# Minibinder mutations against a flavin reductase-like protein

Target, a flavin reductase-like domain-containing protein from Pseudomonadota: MNQEAIATKLKAAMRRMPGPVALITSTDPETGARAGLAASAVIPVSMDPPSMLVAVNRNASAHATIVRAGRYCINLLCNSQADLVALFSDPARRGARFEDARWAETDGLPYLPGALVSILCTIAHTQPFGTHDLLIGTVDDVLPGTGSDPMGWIEGDFARLMALGDLSG

Starting binder, 77 residues: MEEIVEEIKKAYEEFEKNSKKDDPGRALSKFYKVLYEALPEASQKEIEEVKERLKELLGLDDFDDAFDFGYLGAALQ

The site includes the target's N-terminal helix, residues A82 to R97, and the region around W153. All structures and binding effects here are computed, not measured. Each design is compared with the parent, the best binder so far.

## 1. E48G, A66V

E48 grazes target N59; A66 meets target P91 and shares a backbone hydrogen bond with S89. The pair is expected to leave affinity about the same. G48 makes no steady contact, and V66 keeps P91 without the hydrogen bond, suggesting that bond is dispensable. The parent stays.

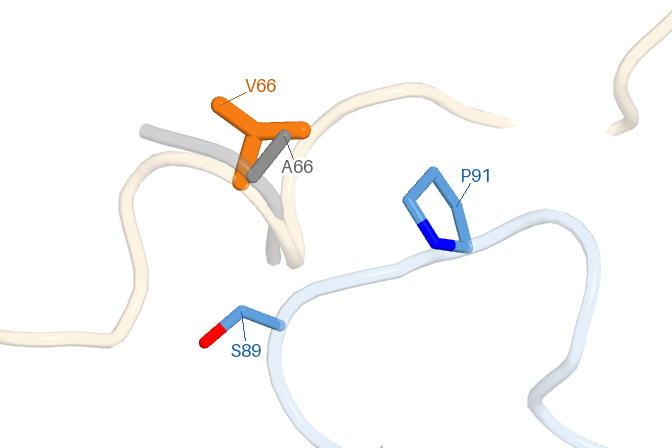
A66V beside target S89 and P91, with old side chains gray, new ones orange and target residues blue. Dashes in these pictures mark polar contacts in a single prediction; some don't hold up in repeat predictions, and the text doesn't count them.

## 2. F15R, G25S, Y32R

F15 rests on target A86 and D90, G25 brushes A82 and F158, and Y32 hydrogen-bonds to S89 and touches W153. The predicted verdict is sharply reduced binding. No reliable complex emerges, and the parent stays. Two charged arginines may suit this partly nonpolar surface poorly.

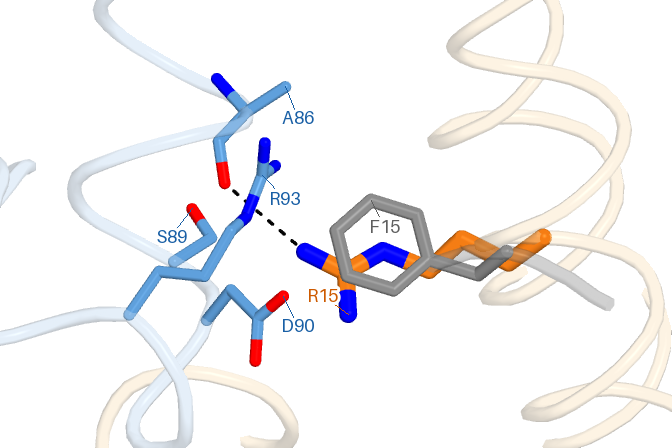
F15R near target A86, D90 and R93.

## 3. D64N, A74G

D64 lies against target N59, and A74's backbone hydrogen-bonds to target S40. The variant is predicted to be beneficial and becomes the parent. N64 gains a hydrogen bond to the target's N59 backbone, while G74 only skims S40 and A41. An amide can donate a bond where a carboxylate cannot, which may help, though neither mutation is tested alone.

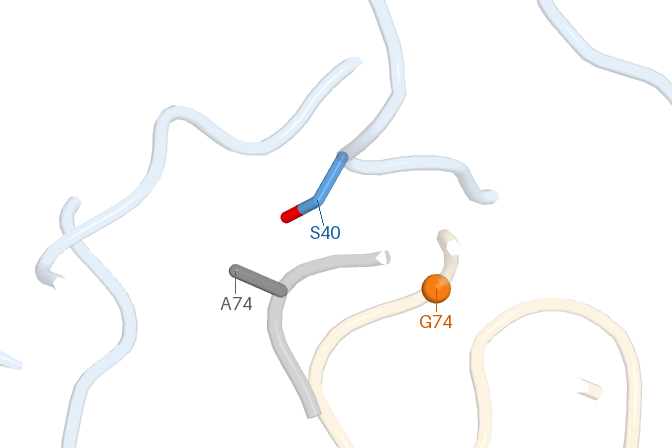
Overlay of A74G at target S40.

## 4. Y12F, F15L, D68N

Y12 hydrogen-bonds to target D90 and touches P91, F15 covers A86 and D90, and D68 meets A60. With these mutations, predicted recognition deteriorates greatly. The binder has no dependable placement, and the parent stays. Losing Y12's hydroxyl and F15's ring plausibly loosens helix 1's hold.

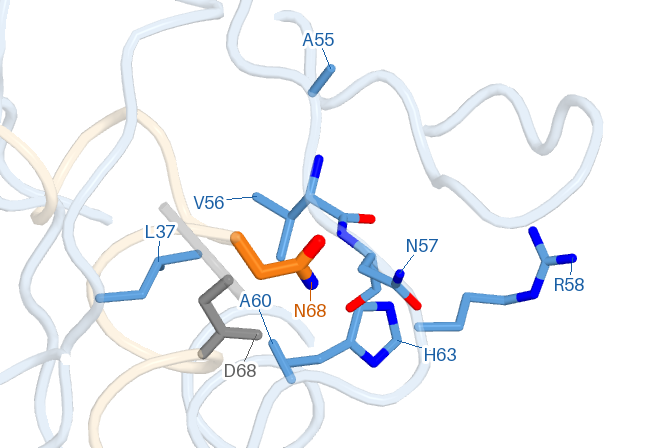
Overlay of D68N near target L37, N57 and A60.

## 5. E48S, L72Q, G73L

L72 leans on target K11, while E48 and G73 graze target N59 and W153, respectively. These mutations are expected to lower affinity. S48 has no steady partner; Q72 and L73 only brush target N57 and S40. The binder's loop may fit less well with a polar residue at 72 and bulk at 73. The parent stays.

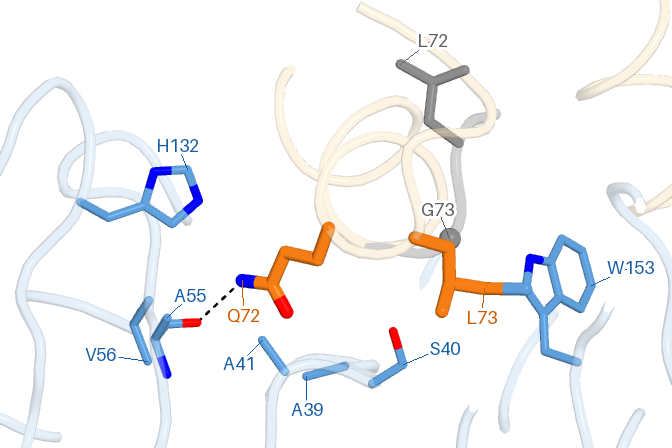
Overlay of L72Q and G73L near target S40 and W153.

## 6. S19Y, S29L

These serines hydrogen-bond to target R93 and D157, respectively. The computed verdict is much weaker binding. No credible pose remains, so the parent is kept. Bulkier replacements may disrupt both polar contacts, but their effects cannot be separated.

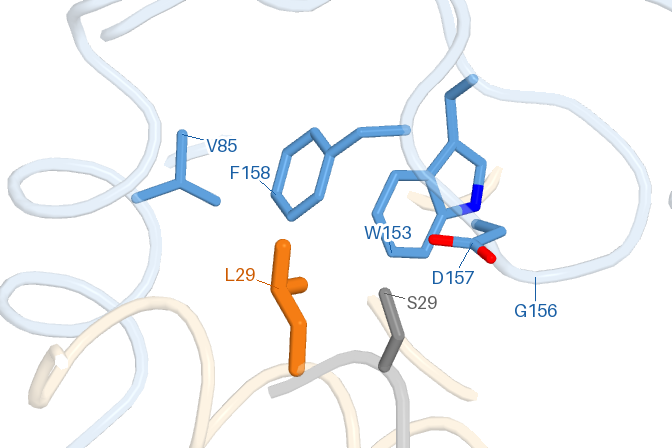
Overlay of S29L near target D157 and F158.

## 7. Y12F, L28N, E41D

Y12 hydrogen-bonds to target D90, L28 nestles against V85, A86, S89 and F158, and E41 grazes T8. The variant is predicted to be severely detrimental. Its placement is uncertain, and the parent stays. Y12F again removes the hydroxyl, and asparagine probably suits L28's largely hydrophobic patch poorly.

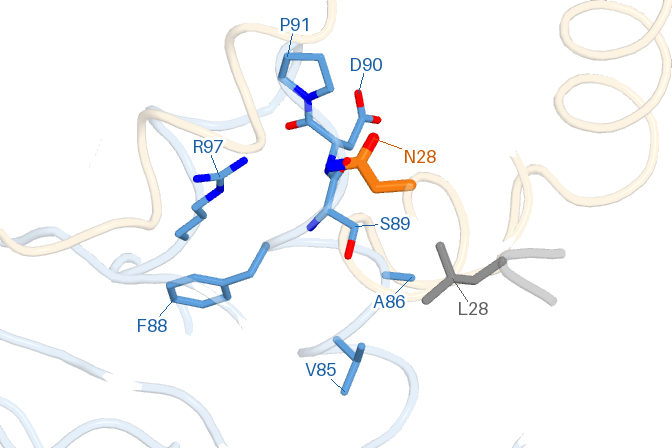
Overlay of L28N near target V85, A86 and S89.

## 8. L28F, F63K, N64S

L28 occupies the target's V85 patch, F63 rests on P91, and N64 hydrogen-bonds to N59's backbone. Should these mutations be made, recognition is expected to deteriorate. The pose shifts: F28 also reaches target W153, K63 leaves P91 for S61 and R94, and S64 bonds to N59 backbone to backbone. The larger ring may displace the binder, and lysine beside target R94 may be repelled. The parent stays.

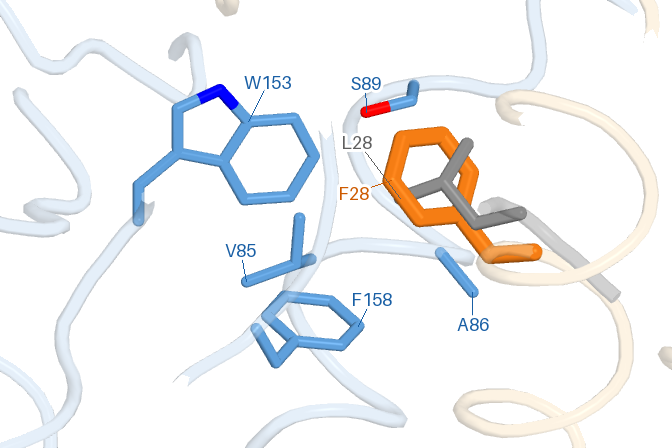
L28F among target V85, W153 and F158.

## 9. E16P, K20L, S43A

E16 sits near target D90 and forms a salt bridge with R93; K20 skims R93, and S43 touches E4. The trio is expected to lower affinity drastically. No trustworthy complex forms, perhaps because proline distorts helix 1. The parent stays.

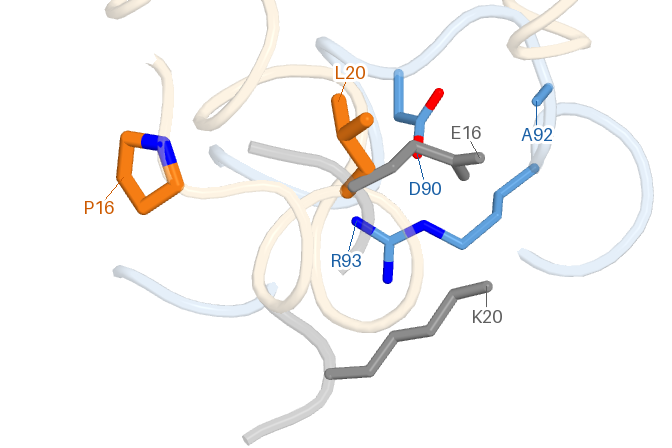
Overlay of E16P and K20L near target D90 and R93.

## 10. S29H

S29 touches and hydrogen-bonds to target D157. The predicted verdict is essentially unchanged binding. H29 still touches D157 but bonds to the target's G156 backbone, so a larger residue seems acceptable here when it can hydrogen-bond. The parent stays.

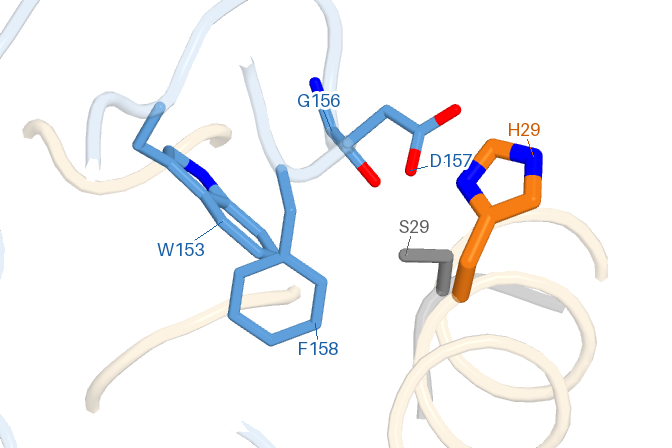
S29H beside target G156 and D157.

## 11. P40K

P40, in a loop, grazes target T8 and K11. The mutation is computed to be beneficial and is carried forward. K40 makes a backbone hydrogen bond to target T8, and binder Y36 gains contact with K11, although some other contacts disappear. The benefit may come from releasing proline's backbone constraint rather than from adding charge.

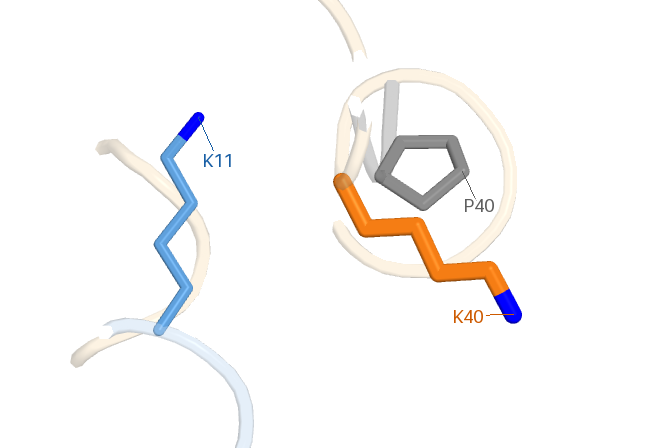
P40K beside target K11.

## 12. Y32S, G70A, Q77N

Y32 hydrogen-bonds to target S89 and touches W153; G70 skims W153, and Q77 brushes N57, T131 and H132. With these mutations, predicted recognition improves, giving a new parent. S32 keeps the W153 contact, A70 still skims it, and N77 hydrogen-bonds to target N57. Binder F15 and L28 now meet target S89. A smaller residue at 32 may let them settle closer, though credit cannot be assigned.

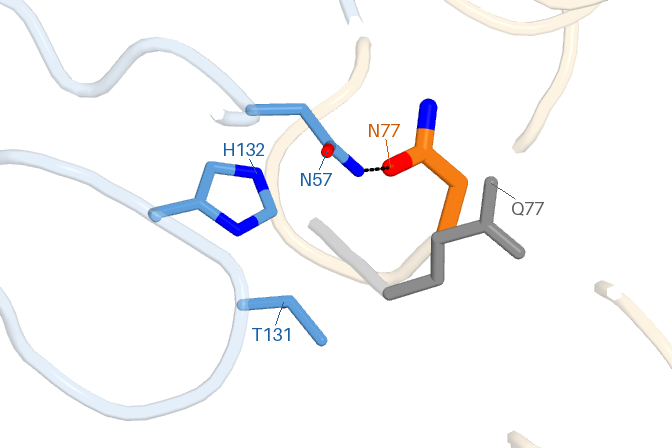
Q77N near target N57, T131 and H132.

## 13. E16L, Y36W, S43P

E16 lies against the like-charged target D90, Y36 covers K11, A12 and R15, and S43 grazes E4. The set is expected to lower affinity. L16 hardly reaches D90, W36 keeps the same partners, and P43 meets E4. Binder F15 and L28 lose target S89, and K20 loses R93, suggesting a looser fit. The parent stays.

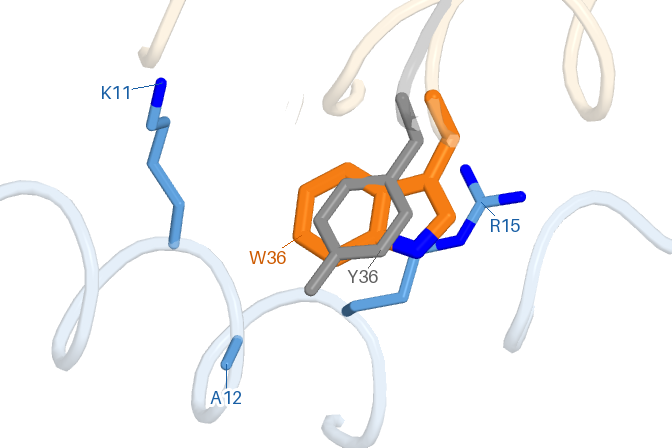
Y36W against target K11, A12 and R15.

## 14. E16S, F63M, D68N

These residues touch target D90, P91 and L37, respectively. The modelled verdict is roughly unchanged binding. S16 hydrogen-bonds to D90, M63 only skims P91, and N68 touches target N57 and bonds to N59. Polar gains may offset lost packing. D68N is tolerated here, pointing toward the helix 1 mutations in design 4. The parent stays.

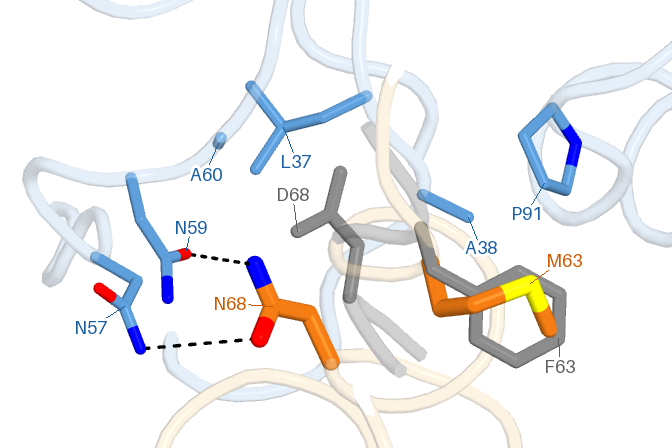
D68N and F63M near target N57, N59 and P91.

## 15. E6K, L60V

E6 has no steady target contact; L60 rests on target P91 and A92. The variant is predicted to be inconsequential. K6 stays off the interface and V60 keeps both contacts, so a smaller hydrophobic residue apparently suffices. The parent stays.

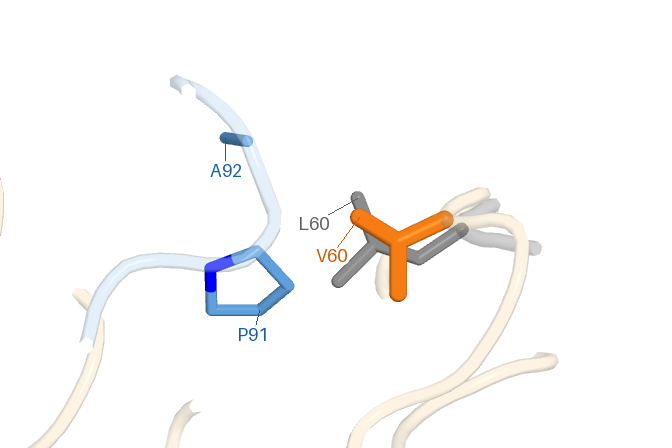
L60V against target P91 and A92.

## 16. Y12H, F15I, K33A

Y12 hydrogen-bonds to target D90, F15 covers A86, S89 and D90, and K33 forms a salt bridge with D157. Should all three change, recognition is expected to deteriorate. H12 touches D90 without the bond, I15 merely brushes target A86 and R93, and A33 loses contact. Each loss could contribute. The parent stays.

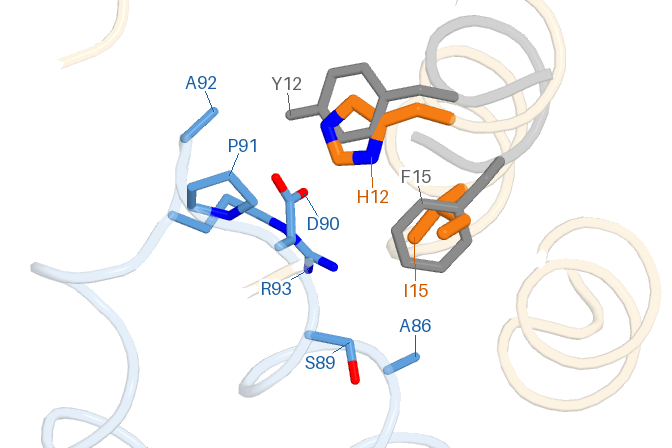
Y12H and F15I near target A86, D90 and R93.

## 17. D62Y, D68E

D62 forms a salt bridge with target R94, and D68 touches L37. The pair is expected to lower affinity. Y62 lies against target S61 and R94, while E68 keeps L37. The lost charge pairing is a likely cause, although binder S29 also loses its bond to target D157. The parent stays.

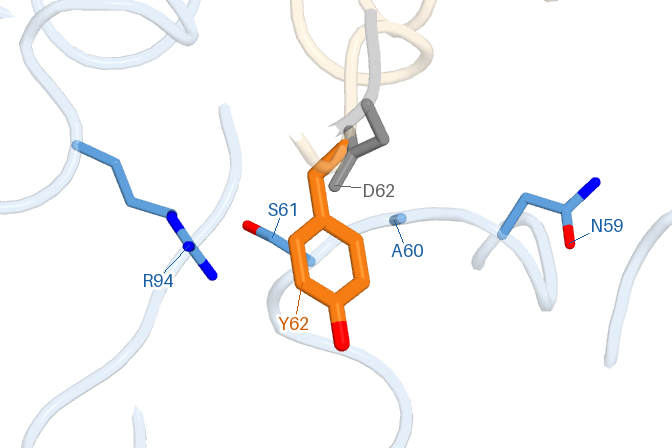
D62Y beside target S61 and R94.

## What the predictions favor

Design 12 is the best overall, carrying Y32S, P40K, D64N, G70A, A74G and Q77N. Its interface is modelled with confidence, and its predicted binding is far better than the starting binder's.

Final binder: MEEIVEEIKKAYEEFEKNSKKDDPGRALSKFSKVLYEALKEASQKEIEEVKERLKELLGLDDFNDAFDFAYLGGALN

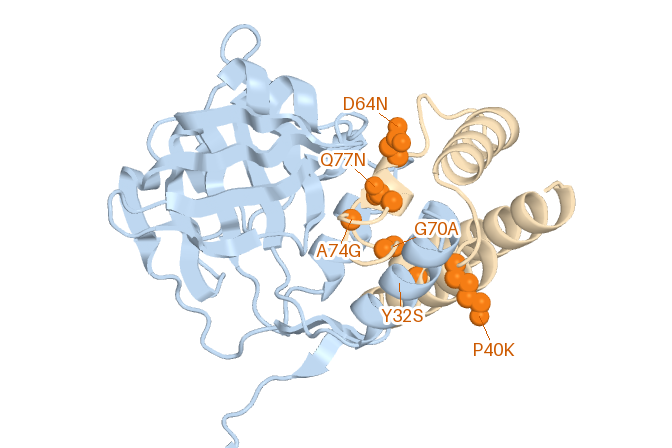
The final complex, target pale blue and binder pale orange, with mutated side chains as orange spheres.

The predictions favor binder Y12 and F15 against the target's A86 to P91 stretch, and leucine at 28 on target V85 and F158. Every design altering these loses ground, though always alongside other mutations. Binder F69, never varied, supplies broad hydrophobic contact with target V21, A38, A39, V85, W153 and F158.

Around this core, the models favor polar partners: binder S19 for target R93, a hydrogen-bonding residue at 29 and lysine at 33 near target D157, and aspartates at 62 and 65 for target R94. The improved designs add asparagines at 64 and 77 for target N59 and N57, a small serine at 32, and lysine in place of proline at 40, the only gain isolated to one mutation.

The predictions suggest avoiding proline within helix 1, arginine at binder positions 15 and 32, polar or bulkier residues at 28, and loss of the acid facing target R94.